# Side-chain substitutions in a nanobody against a Microbulbifer TonB family protein

The target was a TonB family protein from Microbulbifer, and the sequence used may represent a single domain of it. The site spanned a set of strands, an adjoining helical surface and a loop residue.

Target sequence: MKIKHFALALPLLAAAISVDAMPRLNGVKQQNVSQKYETDLTRHTLKNISYPRRAQEKGWEGEVLLKISINKKGEVQEIQVVKESNYSSLNREALRSVERANPYPAIPDELGTDTYFFTVPINFKMSG

The binder was a nanobody (VHH) of 122 residues, which faced this site with its three variable loops, CDR1, CDR2 and CDR3.

Starting nanobody sequence: QVQLVESGGALVQPGGSLRLSCAASGFSVGLYTMRWYRQAPGKEREWVAGISVLGGKTSYEDSVEGRFTISRDDARNTVYLQMNSLKPEDTAVYYCTKRVFNEAARRWEDYWGQGTQVTVSS

Structure prediction before any mutation:
């Protein structure tokens, strides 16, 4: 069951395994702009993901963790695979998803920075 | 353990060519941005060329563009710098680097090899 807040208290469902499952551990007054922006960045990345055909046929699963930096206009400046899956095809698809997603949404002025760093977990998992 | 070992540096005449190699171990070169830097005597290190993880895009410092070519061979886990039309001002120690994100400092940094000497002299 996953939902954002109290309005959330109601629907269901679930145990959607998503690549944005990493928790935010920061304190009581989280920076709502930053949190929303990172959610937007993750969503932007994930809509460009596809399961590599051979990996899907072979049932290959895994997680790829990417560290990405973008400039003020949302253009990708650096990318690193922080955690590899066991399969090169999944690692390559994760990197291609960022290439297809470039550019990202521009950095909100409220964040006061010309460079933004974010981490995107990409979980390749076969639907049960 | 991560290691970068540069080789191929030599004494060469002006107008000559040289290929530098950067053999990597402990990581896959295709998953990281890799760069070449150089340092001439008495000068600061300067960026020379880079090859990105995104589609293997390459970039060059203005004074070497058209003369130098960065490339990589994923099967050999090696990055190359082909240097053509060498000039005396290309004389330097050349370093290969791996770009890494420093979480504590919140910035991208270079992990440095040990360097290989290139001397262009008649």
């Amino acid at each position: 069951m996953k939902i954002k807040h109290f309005a959330l208290a109601l629907p269901l469902l679930a145990a959607a395994i998503s690549v944005d499952a990493m928790p935010r551990l920061n304190g009581v007054k989280q920076q709502n702009v930053s949190q929303k922006y990172e959610t937007d960045l993750t969503r932007h990345t994930l809509k460009n993901i596809s399961y590599p055909r051979r990996a899907q046929e072979k049932g290959w699963e895994g997680e790829v963790l990417l560290k990405i930096s973008i400039n003020k206009k949302g253009e990708v400046q650096e990318i690193q695979v922080v955690k590899e899956s066991n399969y090169s095809s999944l690692n390559r698809e994760a990197l291609r998803s960022v290439e297809r997603a470039n550019p990202y949404p521009a950095i909100p002025d409220e964040l006061g920075t010309d460079t933004y760093f974010f981490t995107v977990p990409i979980n390749f998992k076969m639907s049960g | 353990q991560v290691q970068l070992v540069e080789s191929g540096g030599a004494l060469v005449q002006p107008g000559g060519s040289l290929r530098l190699s950067c053999a990597a171990s402990g990581f896959s070169v295709g998953l990281y941005t890799m760069r070449w830097y150089r340092q001439a005597p008495g000068k600061e290190r300067e960026w020379v060329a880079g090859i990105s993880v995104l589609g293997g895009k390459t970039s060059y410092e203005d004074s070497v563009e058209g003369r130098f070519t960065i490339s990589r061979d994923d099967a050999r886990n090696t990055v190359y710098l082909q240097m053509n039309s060498l000039k005396p001002e290309d004389t330097a120690v050349y370093y290969c680097t791996k770009r890494v994100f420093n979480e504590a400092a919140r910035r991208w940094e270079d992990y440095w090899g040990q360097g290989t000497q290139v001397t262009v002299s008649s």

Residues are numbered sequentially along each chain, without an antibody numbering scheme. All structures and outcomes described here were computed, and none was measured by experiment. Each candidate was made from, and compared with, the best design up to that point, called the parent sequence.

## CDR3 and its neighbouring loops

The first candidate carried E103A, which seemed in the prediction to diminish affinity greatly. In the parent sequence, E103 of CDR3 formed a salt bridge with target K67. Alanine has neither the charge nor the reach for such a pairing, and the candidate could not be placed reliably on the target. The acidic side chain probably helped to anchor the loop, and E103 was retained.

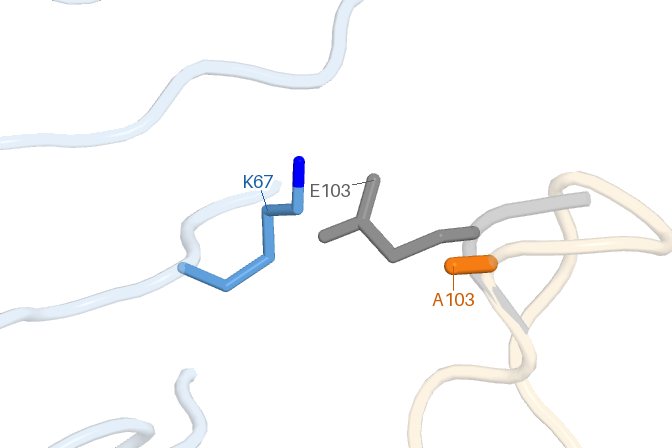
E103A beside target K67, with the old side chain in gray, the new one in orange and the target residue in blue. The close-ups each come from a single predicted structure, whose polar contacts are dashed; the text goes by what most predictions agree on, which may be fewer bonds.

The L54T variant, altered in CDR2, was predicted to bind about as tightly as the parent sequence. Leucine only grazed the target's helical residues L95 and E99, whereas threonine rested against E99. One modest contact apparently stood in for another, and the substitution was not carried forward.

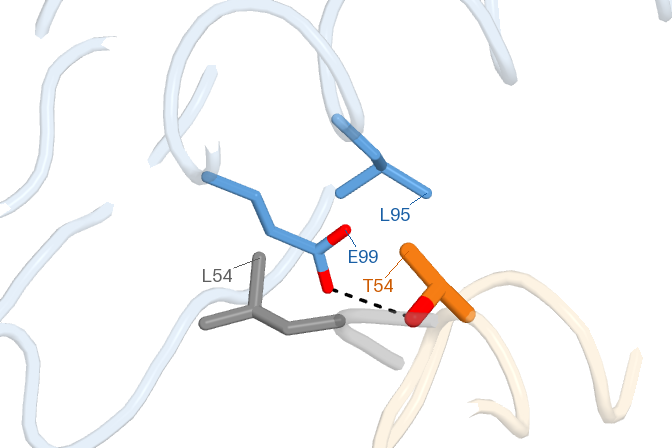
L54T with target L95 and E99, the old binder laid onto the new pose.

For R99K in CDR3, the computed binding was essentially unaltered. The binder's arginine formed a salt bridge with target E78, while lysine, though also positive, simply lay against that residue. This suggested that the bridge contributed little, as can happen when charged groups give up water in order to pair. The parent sequence kept R99.

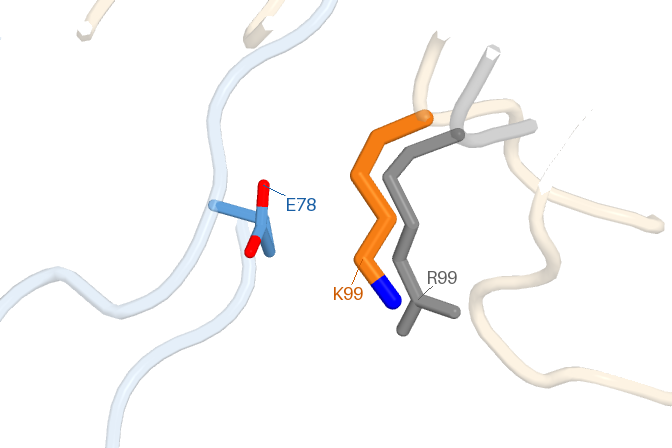
R99K beside target E78.

The F101L variant was expected to bind less tightly than the parent sequence. F101 of CDR3 lay against target K67 and F117 and made a backbone hydrogen bond to target Q80. With leucine, no dependable model of the complex emerged. A flat aromatic ring may fit the lysine's hydrocarbon stem and the target's own ring better than a branched side chain does. F101 stayed.

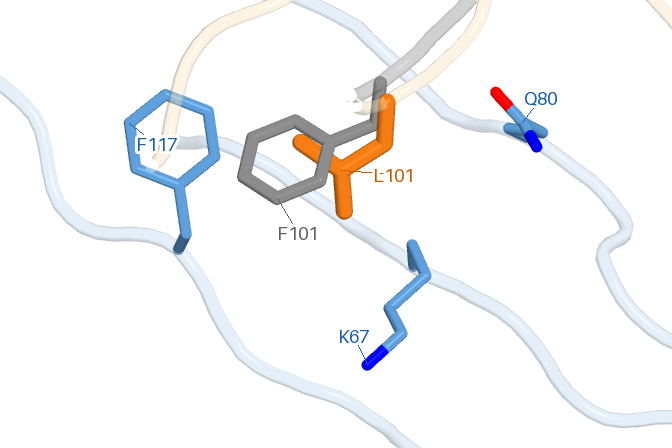
F101L with target K67, Q80 and F117.

Together, V100T and W108I in CDR3 appeared to lower the predicted affinity. Binder V100 only brushed target Q80, but W108 spread across target K67, S69, E78, I79, Q80 and F117 and hydrogen-bonded to S69. The candidate had no well-defined placement. Loss of the broad indole ring was the likelier cause, although the paired substitutions could not be separated, and neither was kept.

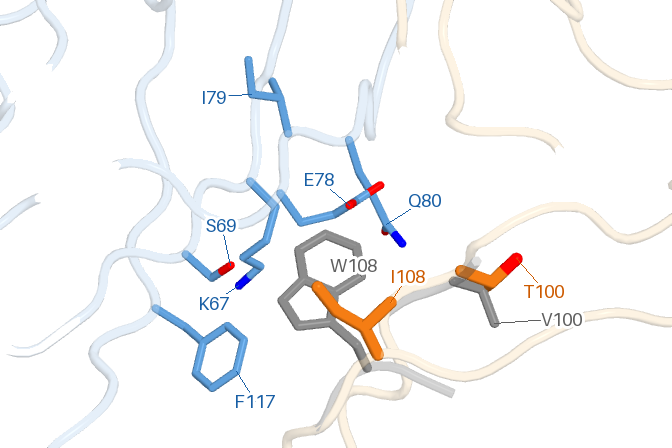
W108I and V100T with target K67, S69, E78, I79, Q80 and F117.

With T33R in CDR1, the nanobody was modelled as binding about as tightly as the parent sequence. The threonine's hydrogen bond to target E78 gave way to a salt bridge with the same residue. A charged partner for this glutamate seemed to offer no advantage over a neutral hydroxyl, and T33 remained.

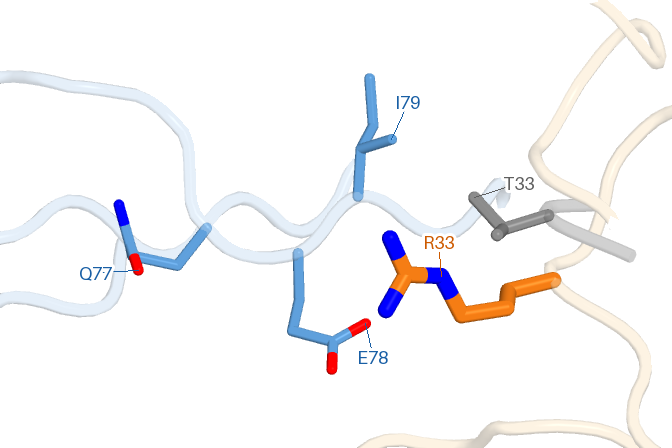
T33R with target Q77, E78 and I79.

The next candidate combined G55Y in CDR2 with R99Y and W108K in CDR3, and its computed binding was far weaker. Binder G55 had no persistent contact, R99 paired with target E78, and W108 covered the strands. After substitution the binder's position was too uncertain for new contacts to be assigned. A lysine in place of the tryptophan would lose the ring and might repel target K67, but no single substitution could be blamed. All were discarded.

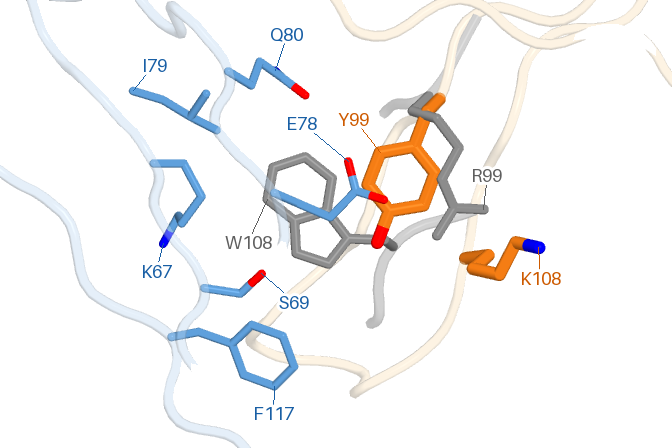
W108K and R99Y with target K67, S69, E78, I79, Q80 and F117, the variant laid onto the earlier design's pose.

A variant bearing R99Y and W108V was expected to bind far less tightly than the parent sequence. It also lacked a trustworthy placement, having given up the charge that paired with target E78 and the indole that hydrogen-bonded to target S69. A large predicted loss therefore required neither G55Y nor a lysine at binder position 108. Valine was plausibly too small to cover the strands, though R99Y may have contributed. The parent sequence stood.

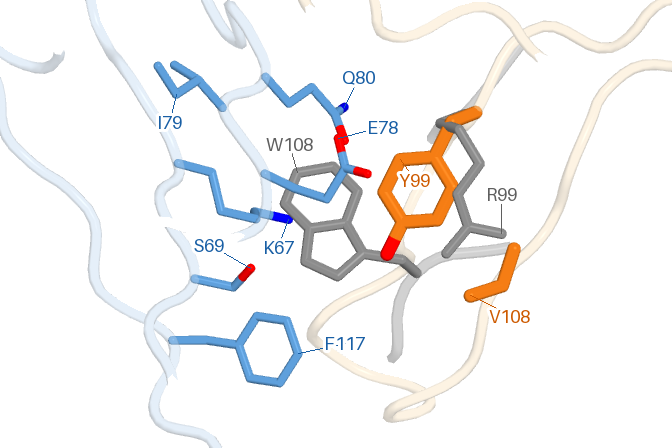
W108V and R99Y with target K67, S69, E78, I79, Q80 and F117.

## CDR1, CDR2 and the helical surface

The CDR1 pair L31F and Y32F seemed to enhance the predicted affinity. Binder L31 had touched target V81 and E84. F31 kept those contacts, reached target N91 and L95, and formed a backbone-to-backbone hydrogen bond with V81. F32 lay against target Q80 just as tyrosine had, while the salt bridges from binder R35 and R99 to target E78 disappeared. The fuller fit at position 31 offered the simplest explanation, although neither substitution was tested alone. This candidate became the parent sequence.

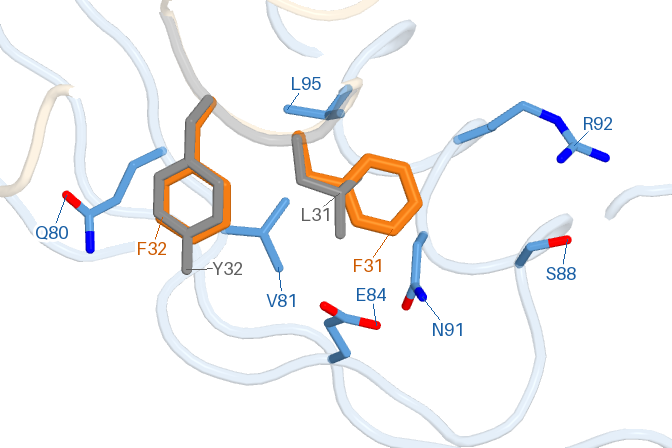
L31F and Y32F with target Q80, V81, E84, S88, N91, R92 and L95.

The L54W variant was predicted to bind less tightly than this new parent sequence. The CDR2 leucine now rested on target R92 and L95, whereas tryptophan contacted target V76, I79, L95, V98 and E99. The wider footprint did not explain the result, though the bulky ring may have sat awkwardly against the helical surface. L54 was retained.

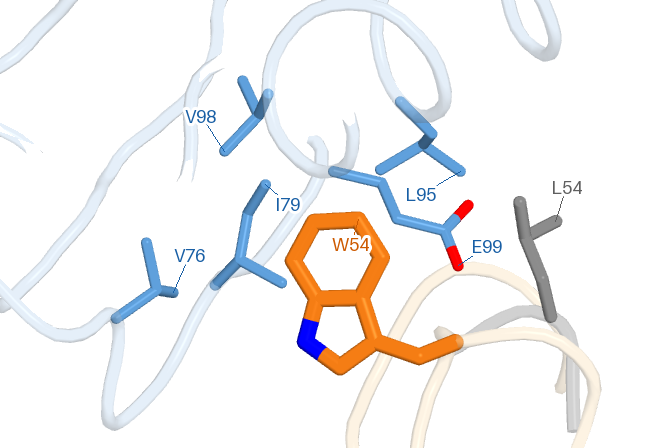
L54W with target V76, I79, L95, V98 and E99, the old binder laid onto the new pose.

For G56D in CDR2, the calculation gave tighter binding. Glycine had made no lasting contact, and the aspartate lay near target E99, a like charge that would ordinarily be unfavorable. Elsewhere, however, binder K57 gained a salt bridge with target E99, binder L54 met target R96, and binder R99 settled against target E78, while F31 lost touch with target L95. The benefit may thus have been indirect, arising from a change in loop shape once the flexible glycine was replaced. G56D joined the parent sequence.

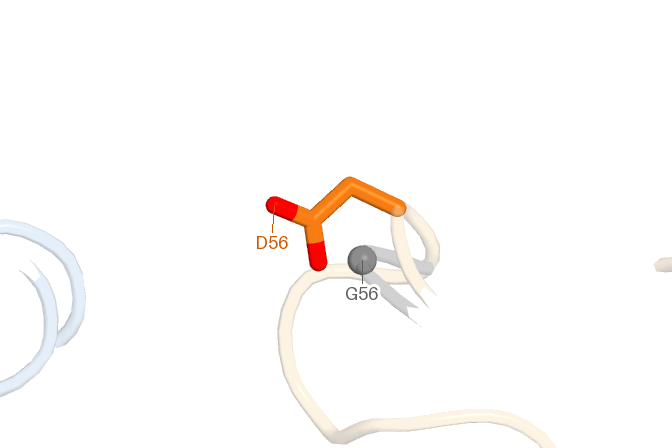
G56D, with no target residue close enough to be drawn.

## Across the strands and the helical surface

The variant with F31T in CDR1 and W108L in CDR3 was expected to bind less tightly than the parent sequence. T31 preserved the backbone hydrogen bond to target V81 and the packing against V81 and E84, but no longer reached N91. L108 touched target S69, E78 and F117, without the tryptophan's hydrogen bond to S69 or its contacts with K67, I79 and Q80. Contacts also shifted around binder V53, L54 and F101. Shrinking either aromatic side chain could have caused the loss, and neither substitution was kept.

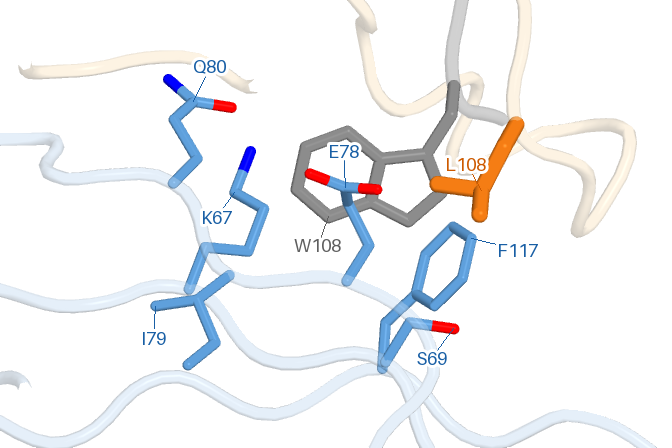
W108L with target K67, S69, E78, I79, Q80 and F117.

In CDR2, V53Y and K57H together appeared to diminish the modelled affinity sharply. Y53 kept the valine's contacts with target I79 and L95 and added a hydrogen bond to target E99, but H57 lost the lysine's salt bridge to that glutamate. In CDR1, the hydrogen bonds from F31 to target V81 and from T33 to target E78 also vanished, although binder R99 regained its bridge to E78. The larger tyrosine may have displaced the neighbouring loop, compounding the loss of charge. The parent sequence was unchanged.

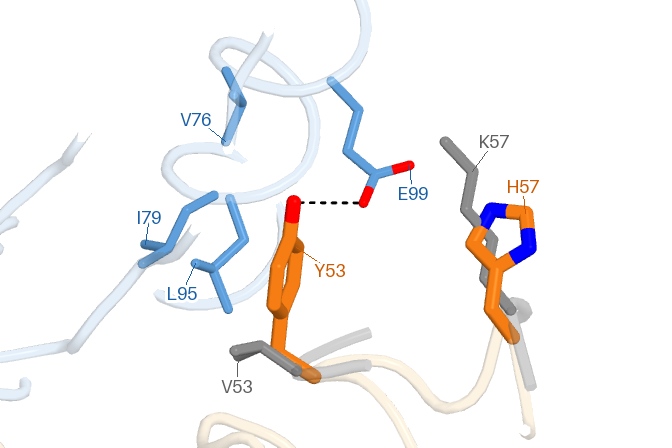
V53Y and K57H with target V76, I79, L95 and E99.

With F101W in CDR3, the nanobody was predicted to bind less tightly than the parent sequence. Tryptophan reproduced the phenylalanine's packing against target K67 and F117 and its backbone hydrogen bond to Q80. Only the packing of binder T33 against target E78 was lost, so the contacts gave little explanation. Since leucine had also fared worse, the position seemed to suit the particular size and shape of phenylalanine, which was kept.

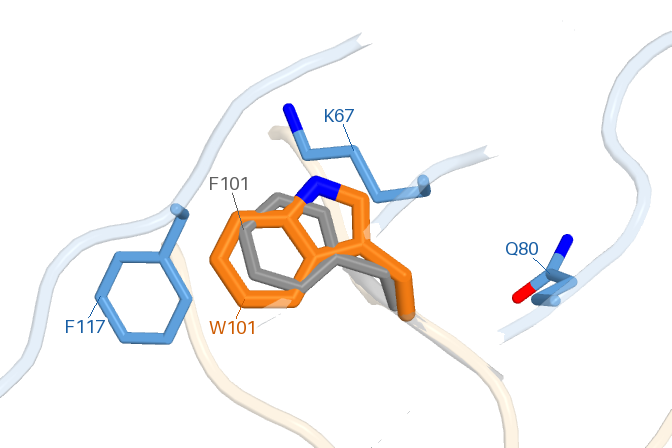
F101W with target K67, Q80 and F117.

Another candidate combined G30S in CDR1, K57R in CDR2 and R99V in CDR3, and its computed binding was tighter. S30 skimmed target L95 as glycine had, R57 maintained the salt bridge to target E99, and V99 lay against target E78 as arginine had. These unchanged contacts did not account for the gain. Arginine at position 57 may have paired with better geometry, or serine and valine may have steadied their loops, but no substitution was isolated. All three entered the parent sequence.

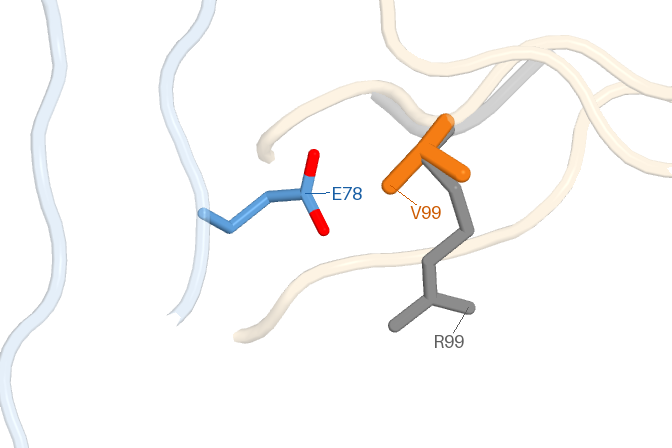
R99V beside target E78.

The R57Y variant was expected to bind less tightly than the parent sequence. The CDR2 arginine had formed a salt bridge with target E99, whereas tyrosine found no stable partner. Because this substitution was made alone, it gave more direct support for a positive charge at binder position 57. R57 stayed.

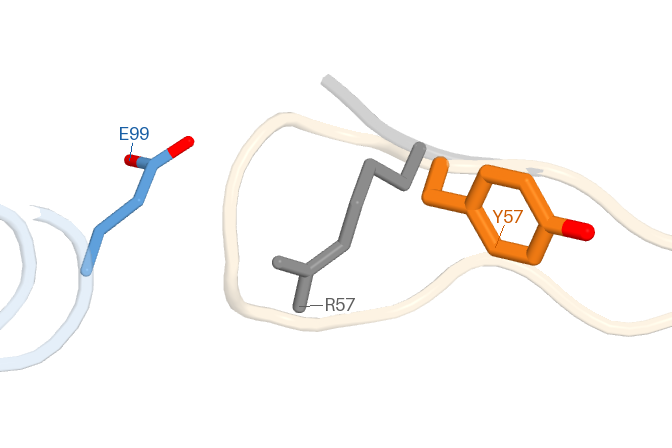
R57Y beside target E99.

F31W in CDR1, combined with R57N in CDR2, seemed to reduce the predicted affinity. W31 contacted target V81, S88, N91, R92 and L95 and hydrogen-bonded to E84, but lacked the phenylalanine's backbone hydrogen bond with V81. N57 lost the salt bridge to target E99, and binder L54 withdrew from target R96. In view of R57Y, the missing charge might have sufficed to explain the result, leaving the effect of tryptophan unresolved. Neither substitution was adopted.

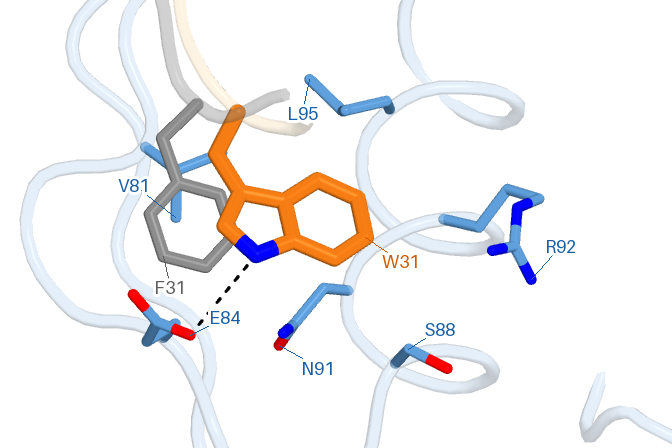
F31W with target V81, E84, S88, N91, R92 and L95.

## The interface as a whole

The best design of the series carried G30S, L31F, Y32F, G56D, K57R and R99V. It was predicted to bind far better than the starting nanobody, and its interface was modelled with confidence.

Final nanobody sequence: QVQLVESGGALVQPGGSLRLSCAASGFSVSFFTMRWYRQAPGKEREWVAGISVLGDRTSYEDSVEGRFTISRDDARNTVYLQMNSLKPEDTAVYYCTKVVFNEAARRWEDYWGQGTQVTVSS

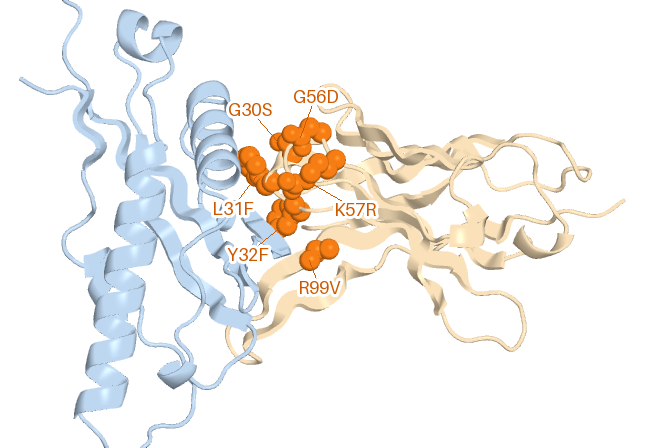
The whole final complex, with the target in pale blue, the binder in pale orange and the side chains that differ from the start as orange spheres.

On the target's strands, the predictions favored a CDR3 with acidic E103 opposite target K67, phenylalanine at position 101 against K67 and F117, and the broad ring of W108 hydrogen-bonded to target S69. The evidence for binder positions 101 and 103 came from single substitutions. Every candidate lacking W108 fared worse, but each carried other changes too. Target E78 appeared to need no salt bridge, and was adequately met by a hydrogen bond from binder T33 and packing from V99.

In CDR1, the predictions favored the pair F31 and F32, with F31 lying against target V81, E84 and N91 and its backbone bonded to V81. In CDR2, they favored the moderately sized V53 and L54 near target L95, aspartate over glycine at position 56, and a positive side chain at position 57 to pair with target E99.

The changes to avoid, on these predictions, were removing the charge at binder position 57 or 103, replacing F101 with leucine or tryptophan, and giving up W108. Bulky aromatics were also disfavored at position 54 and possibly at 53, even where they touched more of the target.